A helical minibinder against Cas2

An aspartate at the end of a strand sets a negative charge beside a largely nonpolar surface on the bacterial CRISPR-associated endoribonuclease Cas2. That surface is the target here for a minibinder of 89 residues. Nothing is measured in a laboratory; every structure and outcome is a computed prediction.

Target sequence: MWMTVMFDLPVVEKAEQKAATAFRNTLLDMGFEMAQFSVYMRFCSSQGEVDTYSKRVEAALPEGGKVNILTFTDRQYERIQTFHGRNRQTPQKAPDQYDLF

Starting binder: GEEEMRRAVQRMRNAQQAVEASGSDDQTLKILHAFGQTQINRVFEYKAMVDAADDPEDDTPIYVRGEIEQRLRLMGLLVQLINVLLDDQ

Predicted structure:
């Protein structure tokens, strides 16, 4: 299943811009990849893993931010990748299945 | 430009109307509908800031123009997500 973090952060003030950058870096450190501006996606092997990362994401959210956490099936994710880029050769895969790449 | 912004906003509004017309109570579609409205509102808010700018040494309008562009691209993704989910209904 594909955990999706979508957020809207205040960014008018410089401190807010810095906090937004830090939050994005925190998501990258958790293994999320940017699908688009303010949309980050991570493969999760179980609902338990989604719940664990949801708590971490919520704890890292800057003040004044709003976050939505969604889950897509692998089938839905593949269709999203088809829309984003017909040139995309390798979408993010479950680590256990493709460790050799 | 403003034509690109208007087209992106119109595509987002069309996707929102499709969600409404579907009569679906799918929570993911409701979240995408609301998040899309947030992006529309932000784009117009930041556009108003750009149009009202009168200080050439203030770089806030340059920063928020970048925000507008990124949010237009984000709305393109939201439209695709909505269409994928509606096809699954």
């Amino acid at each position: 299943m594909w955990m999706t973090v979508m957020f809207d952060l205040p960014v008018v003030e410089k401190a807010e811009q810095k906090a937004a950058t830090a939050f994005r870096n925190t998501l990258l450190d958790m293994g999320f990849e940017m699908a688009q501006f303010s949309v980050y996606m991570r493969f999760c092997s179980s609902q338990g893993e989604v719940d664990t990362y949801s708590k971490r994401v919520e704890a890292a959210l800057p003040e004044g931010g709003k976050v939505n956490i969604l889950t897509f099936t692998d089938r839905q994710y593949e269709r999203i990748q088809t829309f984003h880029g017909r040139n995309r050769q390798t979408p993010q895969k479950a680590p256990d299945q493709y460790d050799l790449f | 430009g403003e034509e690109e912004m208007r087209r992106a906003v119109q595509r987002m509004r069309n996707a929102q109307q499709a969600v409404e017309a579907s009569g679906s109570d799918d929570q993911t579609l409701k979240i995408l509908h609301a998040f899309g409205q947030t992006q529309i509102n932000r784009v117009f808010e930041y556009k108003a800031m750009v149009d009202a700018a009168d200080d050439p040494e203030d770089d806030t309008p340059i920063y928020v123009r970048g925000e507008i562009e990124q949010r237009l691209r984000l709305m393109g993704l939201l439209v695709q997500l909505i269409n994928v989910l509606l096809d699954d209904q």

The aspartate is target D8, and it forms salt bridges with binder R42 on helix 2 and R71 on helix 3. These helices also cover target M6, V39, L70 and F72 on the strands, and reach from the target loop bearing V11 and V12 to the helix bearing R79. Each step is made on the current lead, initially the starting binder, and compared with it.

The first step, T28L on helix 2, is a neutral change in the prediction. The threonine rests against target L70 and F72, whereas leucine touches only L70. A larger, more hydrophobic side chain finds no additional partner here, and T28 stays.

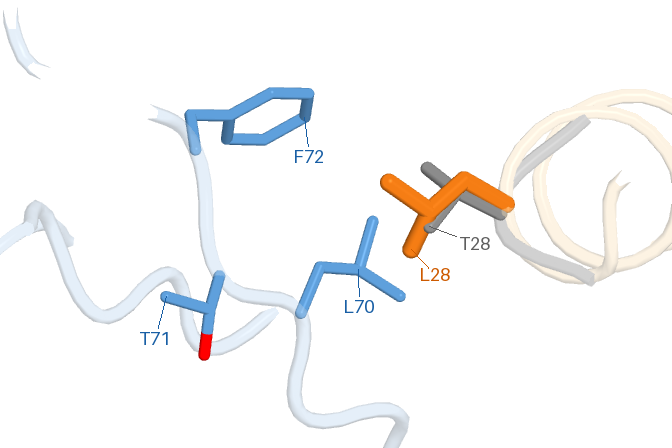
T28L beside target L70 and F72, with the old side chain gray, the new one orange and target residues blue. These views use one predicted model apiece and draw its polar contacts as dashes; the text counts only contacts that most of the models share.

The F35L/Q80L variant is predicted to bind less tightly than the current lead. On helix 2, F35 lies against target M6 and F7, while leucine meets N68 instead. On helix 3, L80 keeps the glutamine's contact with target F83 and adds H84. Binder L32 and T38 also lose target M6 and D8, respectively, so looser seating of helix 2 may be responsible, although neither replacement is tested alone.

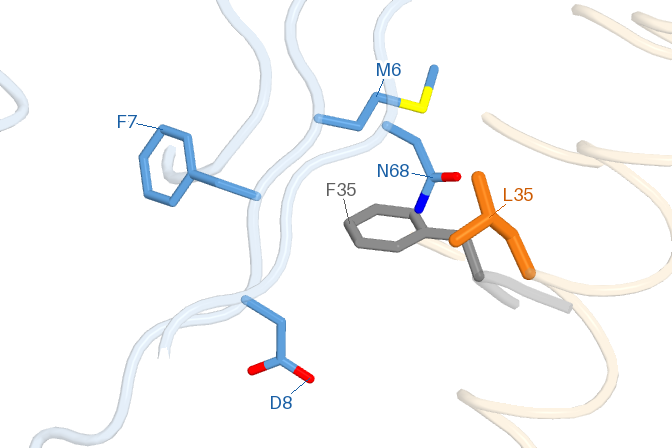
F35L with target M6, F7, D8 and N68.

With R71Y/L81W on helix 3, modelled binding gets worse. Tyrosine gives up the arginine's salt bridge and only grazes target D8 and L9. Tryptophan retains the leucine's partners, target F72 and I80, adds T4, V39 and M41, and hydrogen-bonds to H84. The lost charge pair may outweigh this wider packing, or the large ring may itself fit poorly.

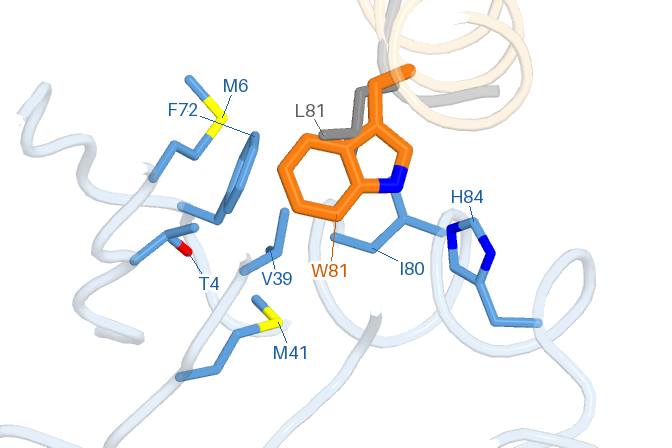
L81W among target T4, V39, M41, F72, I80 and H84.

The next pair, Y63R/L78K on helix 3, hurts predicted binding severely. Y63 leans on target V11 and Q17, whereas arginine hydrogen-bonds to the V12 backbone. Position 78 only brushes target M6 with either side chain, but lysine brings a charge close to nonpolar surface, where shedding water is costly. The binder shifts on the target, and either replacement could contribute.

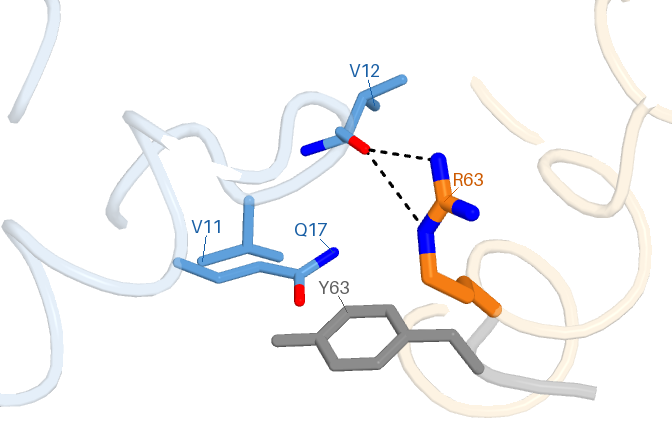
Y63R near target V11, V12 and Q17.

One would expect F35N/Q70R to bind about as tightly as the current lead. Asparagine keeps target M6 but loses F7, and on helix 3 arginine lies against target F37 as glutamine does. The binder moves, giving up some packing on target D8, V11 and V12, while its L74 gains F37. The contacts do not explain why these losses cost so little, and the pair is set aside.

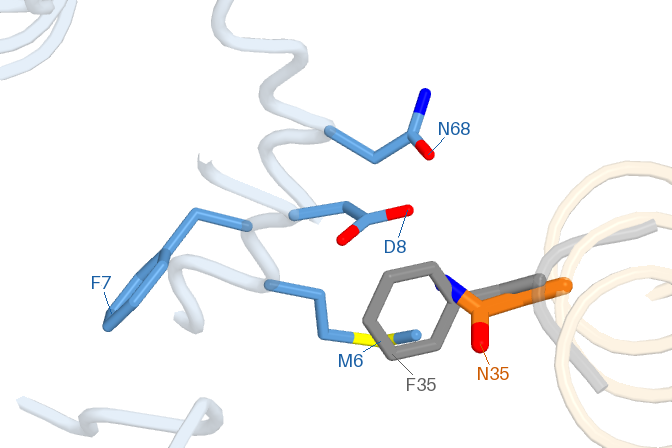
F35N with target M6, F7, D8 and N68.

F35V/D88Y amounts to a predicted setback. Valine touches target N68 in place of M6 and F7. At the end of helix 3, D88 has a hydrogen bond to target Q76 and a salt bridge with R79, while tyrosine finds no lasting partner. Binder V84 also loses its backbone hydrogen bond to R79. Both sites plausibly share the cost.

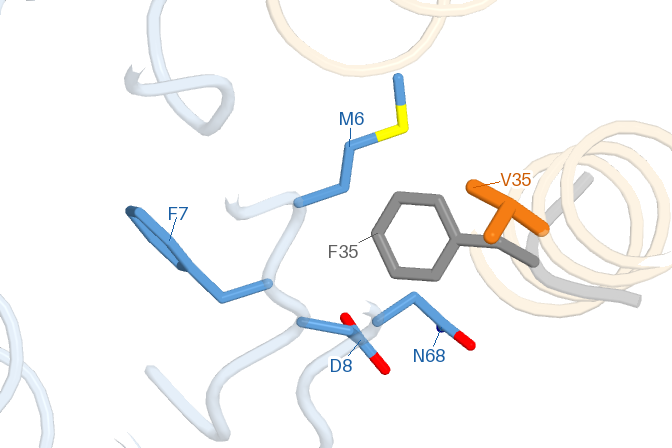
F35V with target M6, F7, D8 and N68.

The L74Y/L77G variant, altered midway along helix 3, has weaker computed binding than the current lead. Tyrosine trades the leucine's contact with target Q36 for F37, S38 and V39, hydrogen-bonding to the S38 backbone. Glycine surrenders the packing of L77 on target Q36, V39 and H84, leaving a faint touch on Q36. The vacated space and glycine's tendency to loosen helices may matter, but the tyrosine could also be unfavorable.

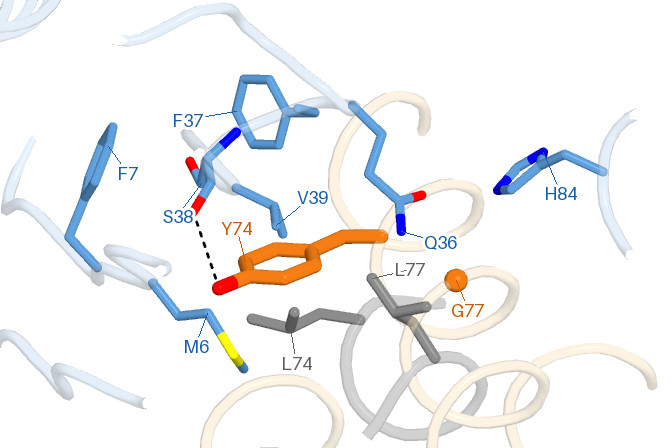
L74Y/L77G with target Q36, F37, S38, V39 and H84.

As for D87L, near the binder's C terminus, predicted binding stays about where it is. The salt bridge to target R79 disappears, and leucine makes no persistent contact. Binder V84 loses its backbone hydrogen bond to R79, while binder L85 gains target Q76. This charge pair seems to contribute little, perhaps because water competes for it. D87 is retained.

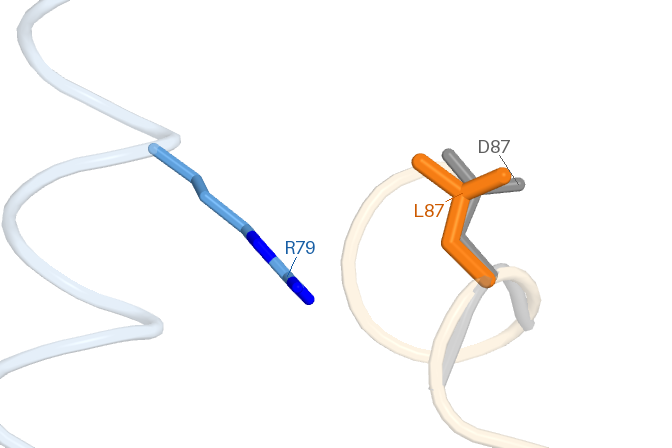
D87L beside target R79.

On evaluation, R73A/L85V on helix 3 helps predicted binding and becomes the current lead. Position 73 skims target Q36 before and after, and valine sits against target F72 as leucine does, so the contacts do not account for the gain. Removing a long, little-used charged side chain could help, as could a more compact fit at F72, but the two effects cannot be separated.

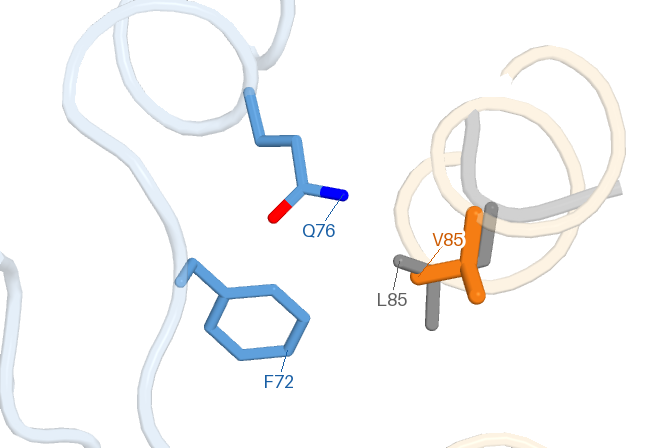
L85V with target F72 and Q76.

E67A/Q80L would be expected to bind about as tightly as this new lead. Alanine on helix 3 drops the glutamate's contact with target V11. Binder Q80, now hydrogen-bonded to the backbone of target Q81, becomes a leucine resting on target I80 and F83, and binder T38 loses target D8. New nonpolar packing may balance the losses. Neither replacement is carried forward.

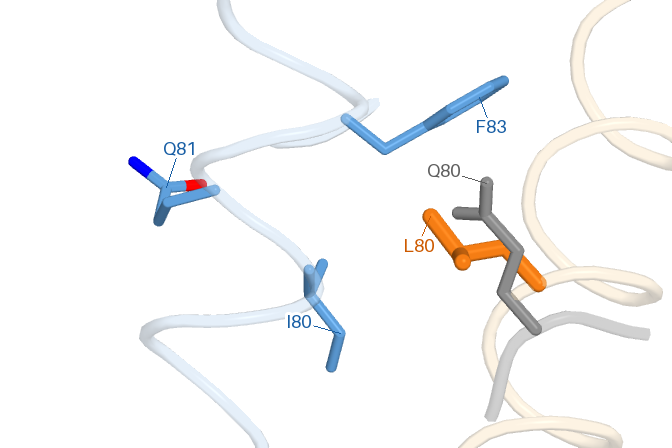
Q80L with target I80, Q81 and F83.

The computed verdict on A73G is a neutral change. Glycine, like alanine, scarcely reaches target Q36, although the binder settles in a different position. The methyl group appears to supply little to recognition, and the lead keeps A73.

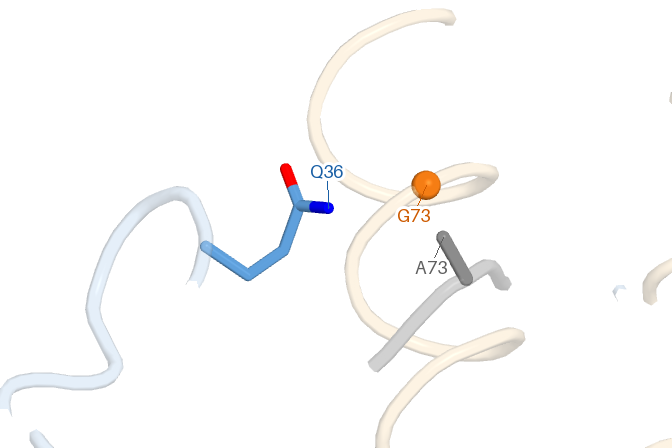
A73G beside target Q36.

The L74Y/Q80R variant is modelled as binding less tightly than the current lead. Tyrosine keeps the leucine's contact with target V39 and adds hydrogen bonds to the backbones of F7 and S38. Arginine lies on target F83 in place of the glutamine's bond to Q81, and binder L77 loses target A35. Both pairs containing L74Y fare worse, which suggests, without isolating it, that its new bonds do not repay the burial of a bulkier, more polar group.

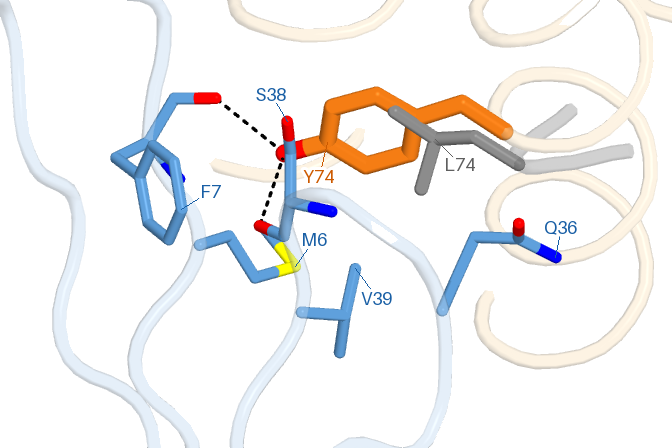
L74Y with target F7, Q36, S38 and V39.

When it comes to F35W/L77Q, predicted binding gets far worse. Tryptophan holds target M6 and F7 and spreads onto D8, K66 and N68. Glutamine keeps target Q36 and hydrogen-bonds to H84, but abandons the leucine's packing on A35 and V39. A polar amide may suit that nonpolar patch poorly, and the indole may crowd its surroundings.

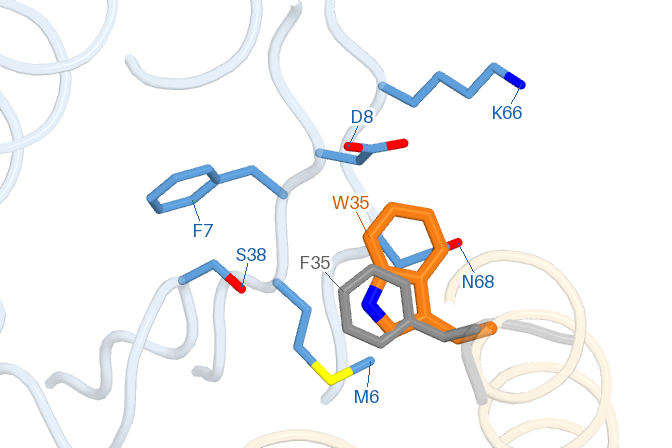
F35W among target M6, F7, D8, K66 and N68.

Evaluated alone, L81F neither helps nor hurts computed binding. Phenylalanine preserves the contacts with target F72 and I80 and extends to T4, M6, V39 and M41. Binder V84 gains target I80, while binder T28 loses F72. The pocket apparently has room for a ring without rewarding it, and L81 stays.

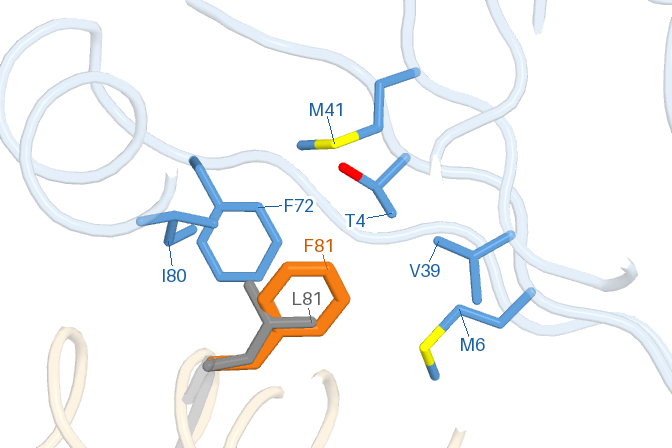
L81F among target T4, M6, V39, M41, F72 and I80.

One would expect V64L, early in helix 3, to bind more tightly than the current lead. Valine has no stable target contact, and leucine only just reaches target V12. Elsewhere, binder Y46 gains packing on target V11, and binder D59 forms a salt bridge with target K14. The benefit may be indirect, with the longer, more helix-favoring leucine settling this end of the binder against the loop. V64L joins R73A/L85V in the lead.

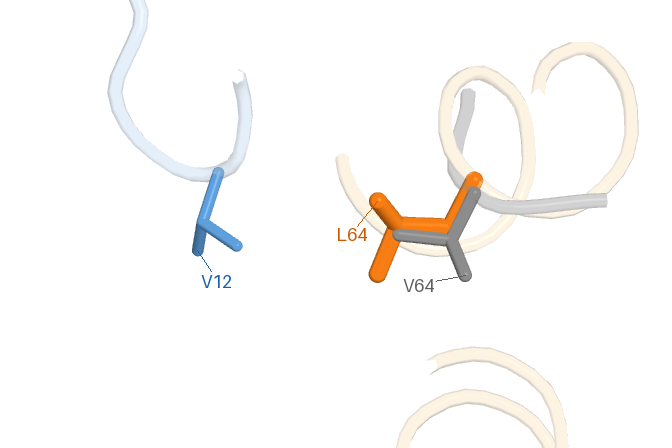
V64L beside target V12.

L78F registers as a setback in the prediction. Leucine hardly meets target M6, whereas phenylalanine presses against it. Binder F35 gains target D8 and N68, but neighboring L77 loses target A35. The ring may act as a wedge that disturbs the packing around it, and the lead keeps L78.

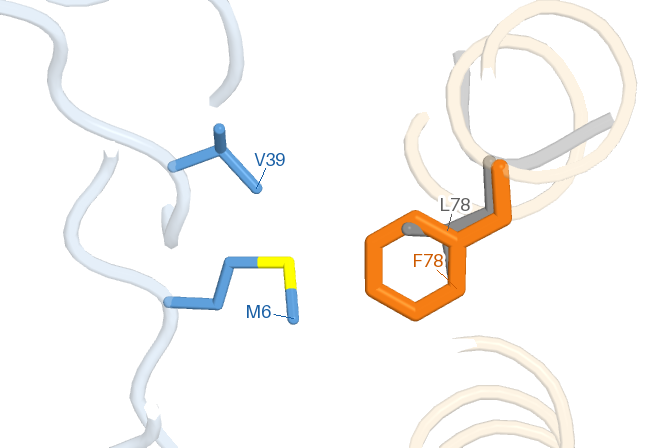
L78F with target M6 and V39.

The I31T variant, on helix 2, is predicted to bind about as tightly as the current lead. Both side chains lie against target N68 and L70. Threonine shares isoleucine's branched shape, and its hydroxyl is plausibly tolerated beside the polar asparagine. I31 remains.

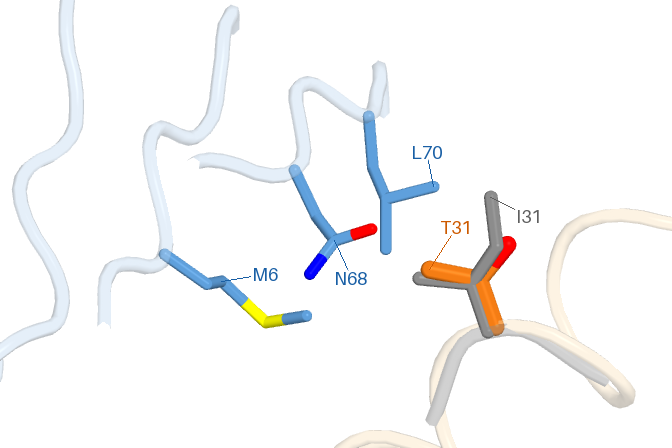
I31T with target M6, N68 and L70.

With D87E, modelled binding is essentially unchanged. Glutamate is longer by one methylene group and preserves the salt bridge to target R79. Together with the result for leucine, this suggests a permissive position, and the replacement is not adopted.

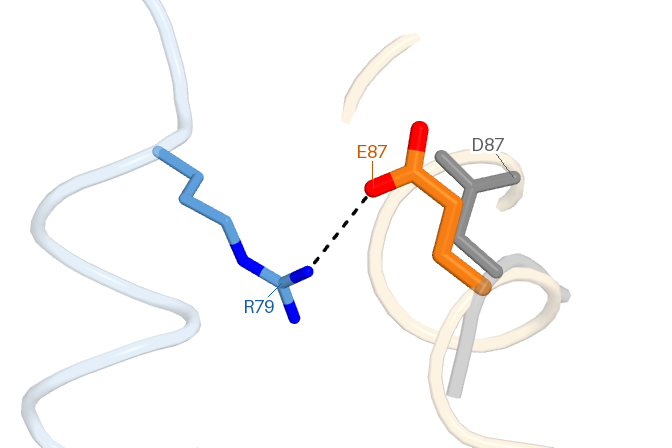
D87E beside target R79.

The best design overall is the starting binder with V64L/R73A/L85V. Its predicted binding is far better than that of the start, and its interface is modelled with confidence.

Final binder: GEEEMRRAVQRMRNAQQAVEASGSDDQTLKILHAFGQTQINRVFEYKAMVDAADDPEDDTPIYLRGEIEQRLALMGLLVQLINVVLDDQ

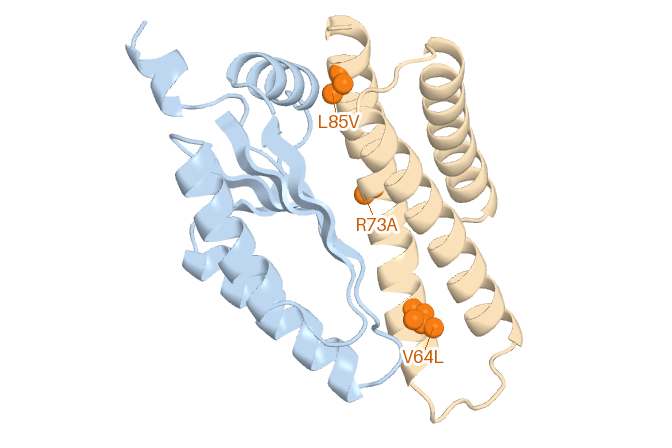
The final complex, with the target pale blue, the binder pale orange and the V64L/R73A/L85V side chains as orange spheres.

Against Cas2, the predictions favor moderately sized nonpolar side chains supported by complementary charges. Binder L32 and F35 cover target M6, binder L74 and L77 cover target Q36 and V39, and binder L81 and V85 meet target F72. Binder arginines at 42 and 71 pair with target D8, while acids at 59 and 88 pair with target K14 and R79. Binder Y46, M49 and Y63 line the target loop at V11 and V12. Much of this is inferred from contacts or paired replacements. Leucine at 64 is favored on its own evidence, and A73 with V85 as a pair.

Binder positions 28, 31 and 87 tolerate the alternatives tried, and 81 accepts phenylalanine. Phenylalanine is the safest choice at 35, although asparagine is tolerated alongside Q70R. The predictions disfavor phenylalanine at 78 and, less certainly because the replacements come in pairs, a charge at 63 or 78, tyrosine at 71, 74 or 88, and glycine or glutamine at 77. Extra contacts from a larger aromatic ring are no assurance of better predicted binding on this surface.